# Engineering a nanobody against a peptidyl-prolyl isomerase

The target is peptidyl-prolyl cis-trans isomerase from Passeriformes.

Target sequence: MAVLLETTAGDLVIDLYTEERPQACLNFLKLCKVKYYNYCLIHHVQQDFIIQTGDPTGTGHGGESIFRQLYGDQARYFEAEKVPRIRHKKKGTVSMVNNGSDQHGSQFLITTGENLDYLDGVHTVFGEVTEGLDVLNTINETFVDKDFIPYQDIRINHAVILDDPFDDPPALVKSCSSLILIKVCL

Starting nanobody, numbered sequentially along the chain: QVQLQESGGGLVQAGGSLRLSCAASRSMDSMDSWNWYRQPPGMQRELVATIWSDGSTDYADSVKGRFTISRDRARNTVYLQMNSLKPEDTGVYYCNAYKVRGGIIIKKPYWGQGTQVTVSS

Here is the predicted structure of the unmutated complex.
């Protein structure tokens, strides 16, 4: 199962560990499907360590799981999947970002360093970059300020689902064309 | 900001024991994990032992049953008790501490300077 990230720096293909990480992969795939990641900044780049993205606010403080759209505000985050153990061993490892309470929203990281074992069990590995490692290296080498914010914006223009093994939950909203009684497109 | 200092290394005969200490310059009670690593000569640094904030521990297979990680909160110190030492345990031993920051800038852990352990055959 794979997602194509079309970034302003080029294309990345991420293979997902759907059997090992069913909730994280469901969350990621459905957020892609509803265009939640469209135009998200790669908001932090730390050379030879990680890149962070998946926050529509671009600040590192925002983001929410797909389960908020399905089940309401109490489901803004979902619990980290810890079994089986999957390590941050190689460059291009893709993980859900821990919110500080062993929960995840929408933010994810991609490793640009190797053997980052101190991330194991903290940030949940759910995939790997299989194509576009040269693009990842280009992003890795971008100039950043003292807070690791790129001077030139790098954005996920589109997240293209190449195969989605999960059925859509009944409450999933794909567009802003729904009746406007209570909800508006965010 | 936080300084970590390893100590307790040295030269020891195979089969011997050492206790490494990692002292922090200030309280580390807010950290999520404390870790010992080692770097054998000419090789990359490898994880040896972890103690988590809930007190649980994890060990590399090569040291299970021989090494014990522990923590003294009152002294802001993490220990590595190394028993039944082998020549392959030779290397520089480092400690670190790690804290998750809730999706803001994810930071590398705080590292010590290292302490040399040499196990002669």
């Amino acid at each position: 199962m794979a997602v194509l990230l079309e970034t302003t720096a080029g294309d990345l293909v991420i293979d997902l560990y759907t059997e090992e990480r069913p909730q994280a992969c469901l969350n990621f795939l459905k957020l892609c499907k509803v265009k939640y990641y469209n135009y998200c900044l790669i908001h932090h780049v730390q050379q030879d360590f990680i890149i962070q993205t998946g926050d529509p606010t671009g600040t590192g403080h925002g983001g929410e799981s797909i389960f908020r759209q399905l089940y309401g505000d109490q489901a803004r985050y979902f619990e980290a999947e810890k079994v089986p153990r999957i390590r941050h061993k190689k460059k291009g490892t893709v993980s859900m970002v821990n919110n500080g309470s062993d929960q995840h929203g929408s933010q994810f990281l991609i490793t640009t360093g190797e053997n980052l074992d101190y991330l194991d069990g903290v940030h949940t590995v759910f995939g790997e970059v299989t194509e576009g490692l040269d693009v990842l290296n280009t992003i890795n080498e971008t100039f950043v300020d003292k807070d690791f914010i790129p001077y030139q914006d790098i954005r996920i223009n589109h997240a293209v689902i190449l195969d989605d093994p999960f059925d859509d939950p009944p409450a999933l909203v794909k567009s802003c064309s729904s009746l406007i009684l209570i909800k508006v497109c965010l | 900001q936080v300084q970590l200092q390893e100590s307790g290394g040295g030269l020891v005969q195979a089969g011997g024991s050492l206790r490494l200490s990692c002292a922090a310059s200030r309280s580390m009670d807010s950290m999520d994990s404390w870790n010992w690593y080692r770097q054998p000569p000419g090789m990359q640094r490898e994880l040896v032992a972890t103690i988590w904030s809930d007190g649980s521990t994890d060990y590399a297979d090569s040291v299970k049953g021989r090494f014990t990680i522990s923590r003294d909160r009152a002294r802001n110190t993490v220990y590595l008790q190394m028993n039944s030492l082998k020549p392959e345990d030779t290397g520089v031993y480092y400690c670190n501490a790690y804290k998750v920051r809730g999706g803001i800038i994810i930071k590398k852990p705080y590292w010590g300077q290292g302490t040399q352990v040499t196990v002669s055959s």

All structures and binding effects here are computed predictions that await experimental testing.

## Step 1. Positions 98 and 109

The binder's CDR3 loop receives arginine in place of Tyr98 and leucine in place of Pro109. Both original residues contact target Tyr118; the tyrosine also meets Leu119 and Val122 and hydrogen-bonds to His123.

The variant is predicted to bind more weakly, so the starting design remains the current lead. No reliable pose emerges to explain the loss.

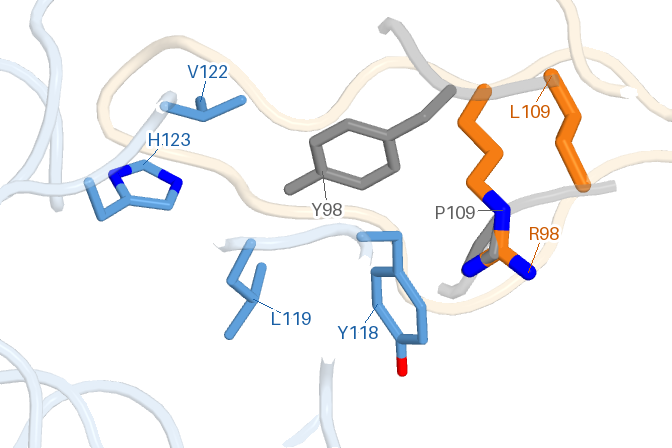
Arginine in place of Tyr98 and leucine in place of Pro109, with old side chains gray, new ones orange, and target Tyr118, Leu119, Val122 and His123 blue. Throughout, dashed lines are the polar contacts of just the one model drawn; the discussion ignores those that don't recur across predictions.

## Step 2. Positions 102 and 109

Methionine in place of Gly102, which grazes target Asn98, Asn99 and Gly100, accompanies tyrosine in place of Pro109, which rests on target Tyr118.

The calculation disfavors the pair. The pose is uncertain, and either substitution could be responsible.

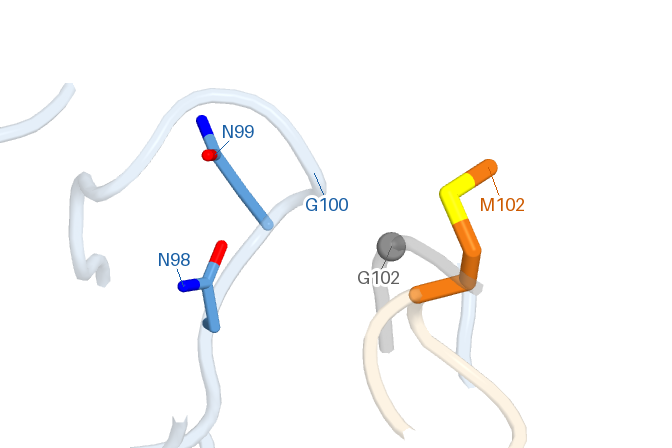
Methionine in place of Gly102, with target Asn98, Asn99 and Gly100.

## Step 3. Positions 58 and 107

Lysine goes in place of Asp58, a CDR2 residue salt-bridged to target Arg85, and phenylalanine in place of Lys107, which brushes target Phe49.

Predicted binding is essentially unchanged, and neither is kept. Lys58 sits near the like charge of target Arg87 but pairs with Asp120, effects that may offset each other.

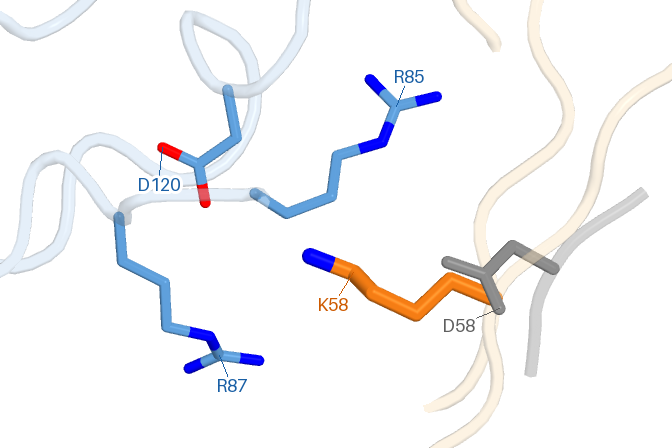
Lysine in place of Asp58, with target Arg85, Arg87 and Asp120.

## Step 4. Positions 52 and 107

The binder takes leucine in place of Trp52 and arginine in place of Lys107. The old residues only skim target Asp120 and Phe49, respectively.

This variant is predicted to bind far more tightly and becomes the current lead. Leu52 settles against target Gly121, while Arg107 stays peripheral. Binder Asp32 gains contact with target Val122, and binder Ser33 hydrogen-bonds to the target's Tyr118 backbone. The smaller leucine may let the surfaces fit more closely, although its contribution is not isolated.

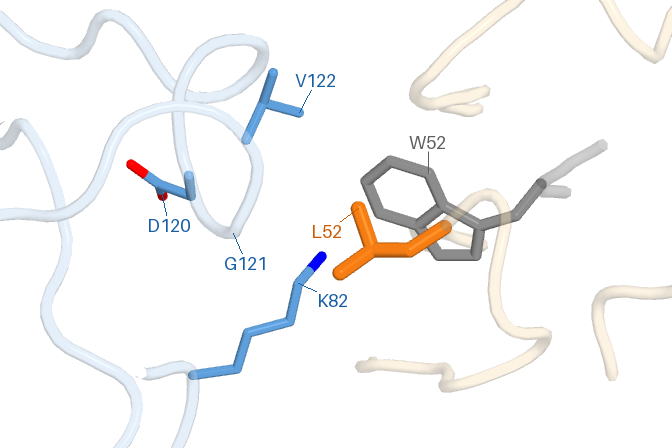
Leucine in place of Trp52, with target Lys82, Asp120, Gly121 and Val122.

## Step 5. Positions 58 and 98

Glutamate in place of Asp58 is paired with phenylalanine in place of Tyr98. The aspartate now bridges target Arg85 and Arg87; the tyrosine lies against target Tyr118, Leu119, Val122 and His123.

A large reduction in affinity is expected. Glu58 touches Arg85 without either salt bridge, and Phe98, lacking a hydroxyl, loses the hydrogen bond to His123. Even conservative substitutions can remove polar contacts, though which loss matters is unresolved.

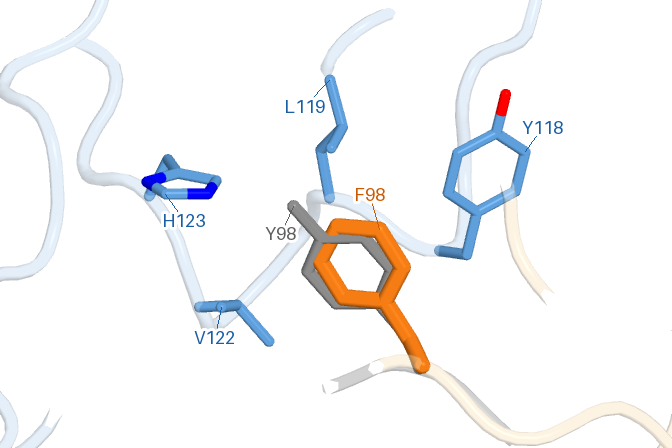
Phenylalanine in place of Tyr98, with target Tyr118, Leu119, Val122 and His123.

## Step 6. Positions 50 and 109

Next come glycine in place of Thr50, which scarcely reaches target Arg85, and methionine in place of Pro109, the neighbor of target Tyr118.

By the score, the result is far inferior. Met109 finds no stable partner, the pose moves, and binder Tyr98 leaves target Leu119 and Val122. Both substitutions could loosen the backbone.

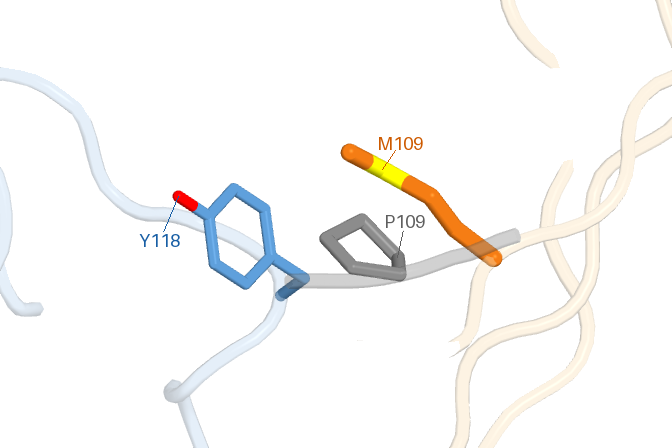
Methionine in place of Pro109, with target Tyr118.

## Step 7. Position 109

Phenylalanine in place of Pro109 alters the same contact with target Tyr118, this time alone.

The calculation strongly disfavors it. Phe109 still meets Tyr118, yet the binder shifts and its Tyr98 again loses target Leu119 and Val122. Proline's compact, rigid ring probably helps position CDR3.

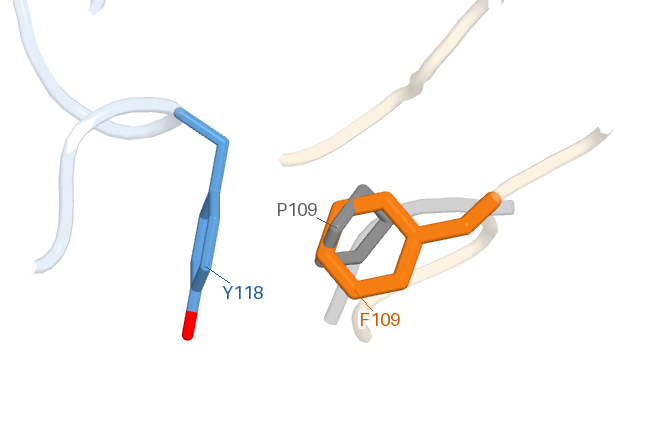
Phenylalanine in place of Pro109, with target Tyr118.

## Step 8. Positions 106 and 108

This step puts leucine in place of Ile106 and tyrosine in place of Lys108. Both old residues touch target Phe49, and the isoleucine occupies a pocket also lined by Ile50, Gln52, Val97 and His123.

Much weaker binding is predicted. Without a dependable pose, the cause remains open.

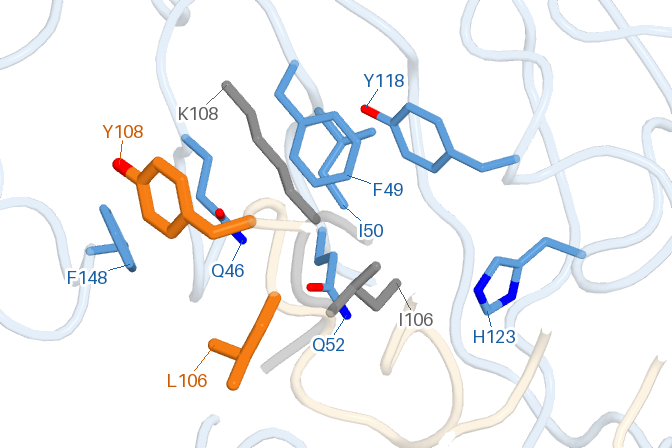
Leucine in place of Ile106 and tyrosine in place of Lys108, with target Phe49, Ile50, Gln52 and His123.

## Step 9. Position 58

Leucine is tried in place of Asp58, the partner of target Arg85 and Arg87.

The substitution is expected to reduce affinity. Leu58 makes no lasting contact. A salt bridge here appears useful, consistent with the tolerated lysine, which forms one, and the disfavored glutamate variant, which does not.

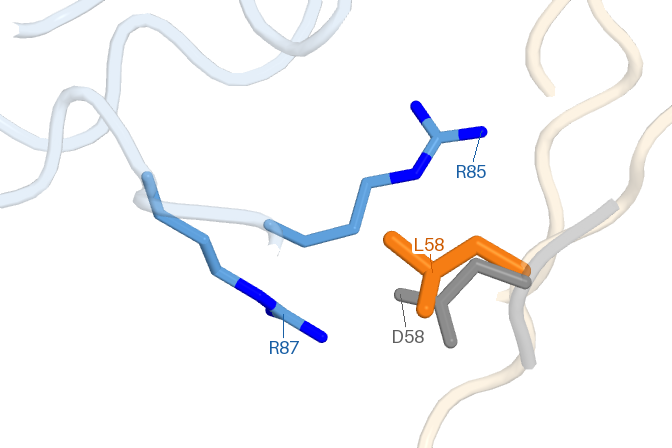
Leucine in place of Asp58, with target Arg85 and Arg87.

## Step 10. Position 53

CDR2 receives asparagine in place of Ser53, which lightly touches target Asp102.

The score is comparable, and the current lead stands. Asn53 has no steady partner, suggesting that this position contributes little in this pose.

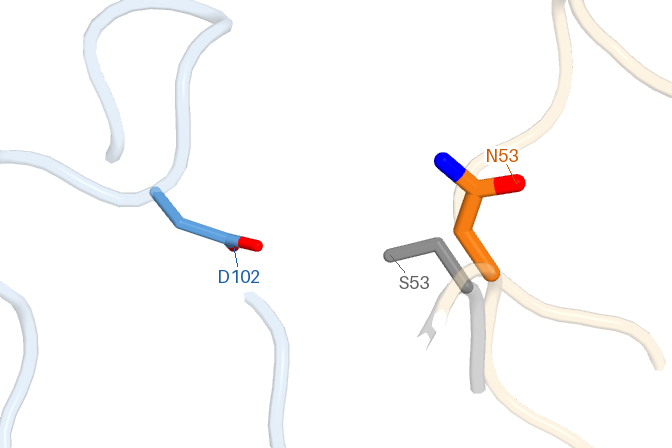
Asparagine in place of Ser53, with target Asp102.

## Step 11. Positions 98 and 104

Leucine in place of Tyr98 comes with methionine in place of Ile104. The tyrosine covers the target's Tyr118 patch and hydrogen-bonds to His123; the isoleucine leans on target His61.

The calculation shows no clear preference, so neither is retained. Leu98 keeps target Tyr118, Leu119 and Val122 but loses His123, while Met104 reaches target Val97, Asn98, Asn99 and Gln107. Either the hydrogen bond is dispensable or new contacts compensate.

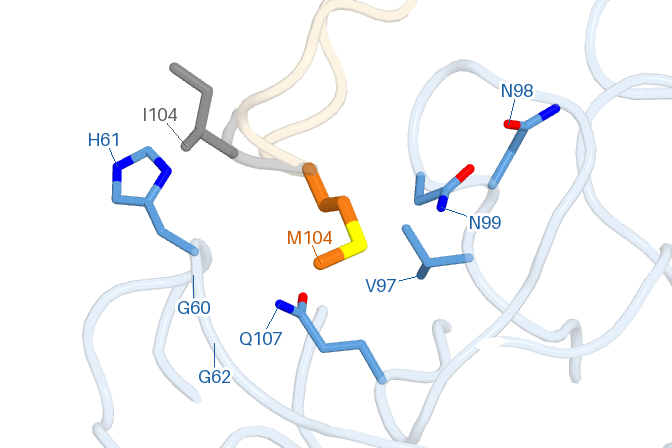
Methionine in place of Ile104, with target His61, Val97, Asn98, Asn99 and Gln107.

## Step 12. Positions 32 and 105

Alanine goes in place of Asp32, a CDR1 residue against target Val122, and valine in place of Ile105, which contacts target His44 and Phe148.

The pair is expected to enhance affinity and is carried into the current lead. Both positions keep their partners, so the contacts offer no clear explanation. Removing a charge beside nonpolar Val122 may help.

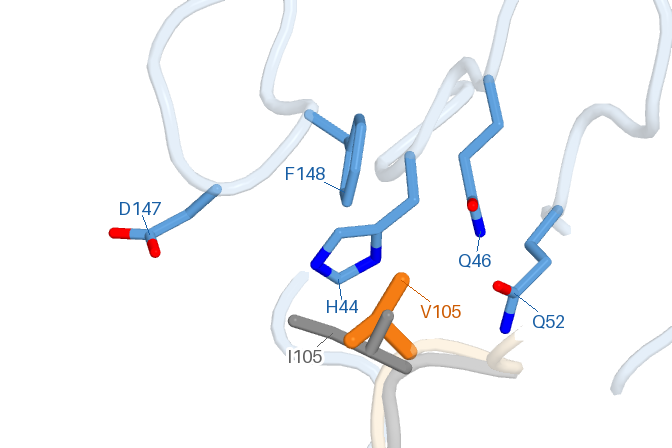
Valine in place of Ile105, with target His44 and Phe148.

## Step 13. Positions 33 and 103

The substitutions are threonine in place of Ser33, which skirts target Tyr118 and Val122, and isoleucine in place of Gly103, marginally touching target Gly60 and His61.

This design is inferior by the score. Thr33 contacts Val122, while Ile103 finds no consistent partner. The loop may need glycine's flexibility, but the two effects cannot be separated.

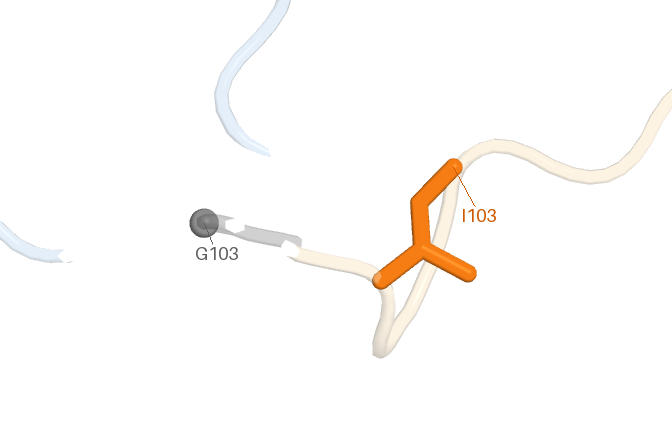
Isoleucine in place of Gly103, with the old binder overlaid on the new pose and no target residue near enough to draw.

## Step 14. Position 104

Leucine enters in place of Ile104, beside target His61.

Expected affinity holds steady, and isoleucine stays. Leu104 makes the same contact, plausibly because the isomers have similar bulk.

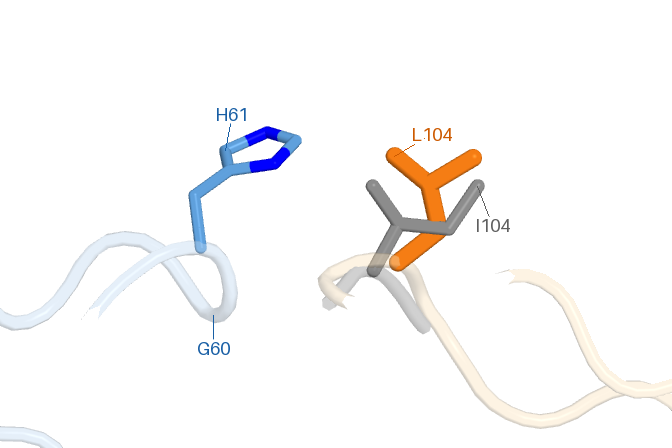
Leucine in place of Ile104, with target Gly60 and His61.

## Step 15. Position 106

Arginine goes in place of Ile106, which fills the target's Phe49 pocket and forms backbone hydrogen bonds to target Gln46 and Gln52.

Tighter binding is predicted, making this the current lead. Arg106 only grazes Phe49. Binder Val105 takes over the pocket and those hydrogen bonds, while binder Ile104 moves to target His44 and Phe148. The loop apparently slips by one residue, avoiding a buried charge. Binder Tyr37 also gains a hydrogen bond to target Asp117, which may contribute.

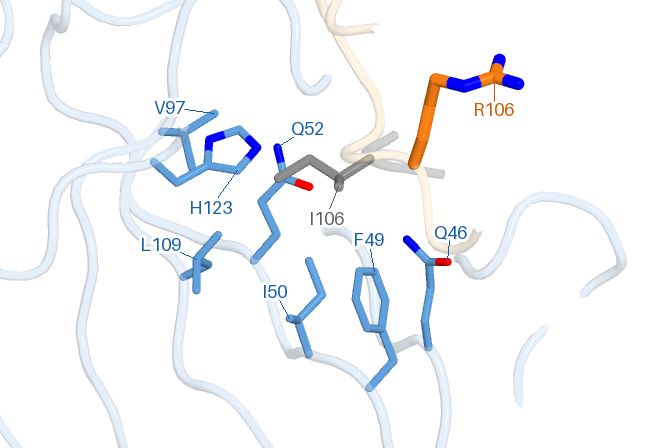
Arginine in place of Ile106, with target Gln46, Phe49, Ile50, Gln52 and His123.

## What the target asks of a binder

The best design, far superior to the start by the score, carries Ala32, Leu52, Val105, Arg106 and Arg107.

Final sequence: QVQLQESGGGLVQAGGSLRLSCAASRSMDSMASWNWYRQPPGMQRELVATILSDGSTDYADSVKGRFTISRDRARNTVYLQMNSLKPEDTGVYYCNAYKVRGGIVRRKPYWGQGTQVTVSS

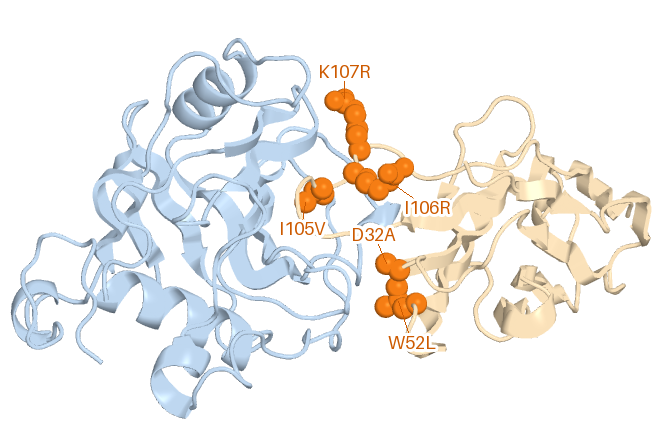
The final complex, with the target pale blue, the binder pale orange and side chains differing from the start as orange spheres.

The predictions favor two hydrophobic anchors. An aliphatic side chain, finally binder Val105, fills the pocket around target Phe49, Ile50, Val97 and Leu109. Binder Tyr98 covers target Tyr118, Leu119 and Val122, apparently supported by Pro109; its hydrogen bond to target His123 is absent from the final design.

Around these anchors, the favored binder has a salt-bridging Asp58 and smaller, nonpolar residues at 32 and 52, though each of those two arrives with another substitution. The calculations discourage replacing Pro109 or losing the salt bridge at 58 and, less certainly, enlarging Gly102 or Gly103. They accept a charge at 106 when a nonpolar neighbor takes over the pocket.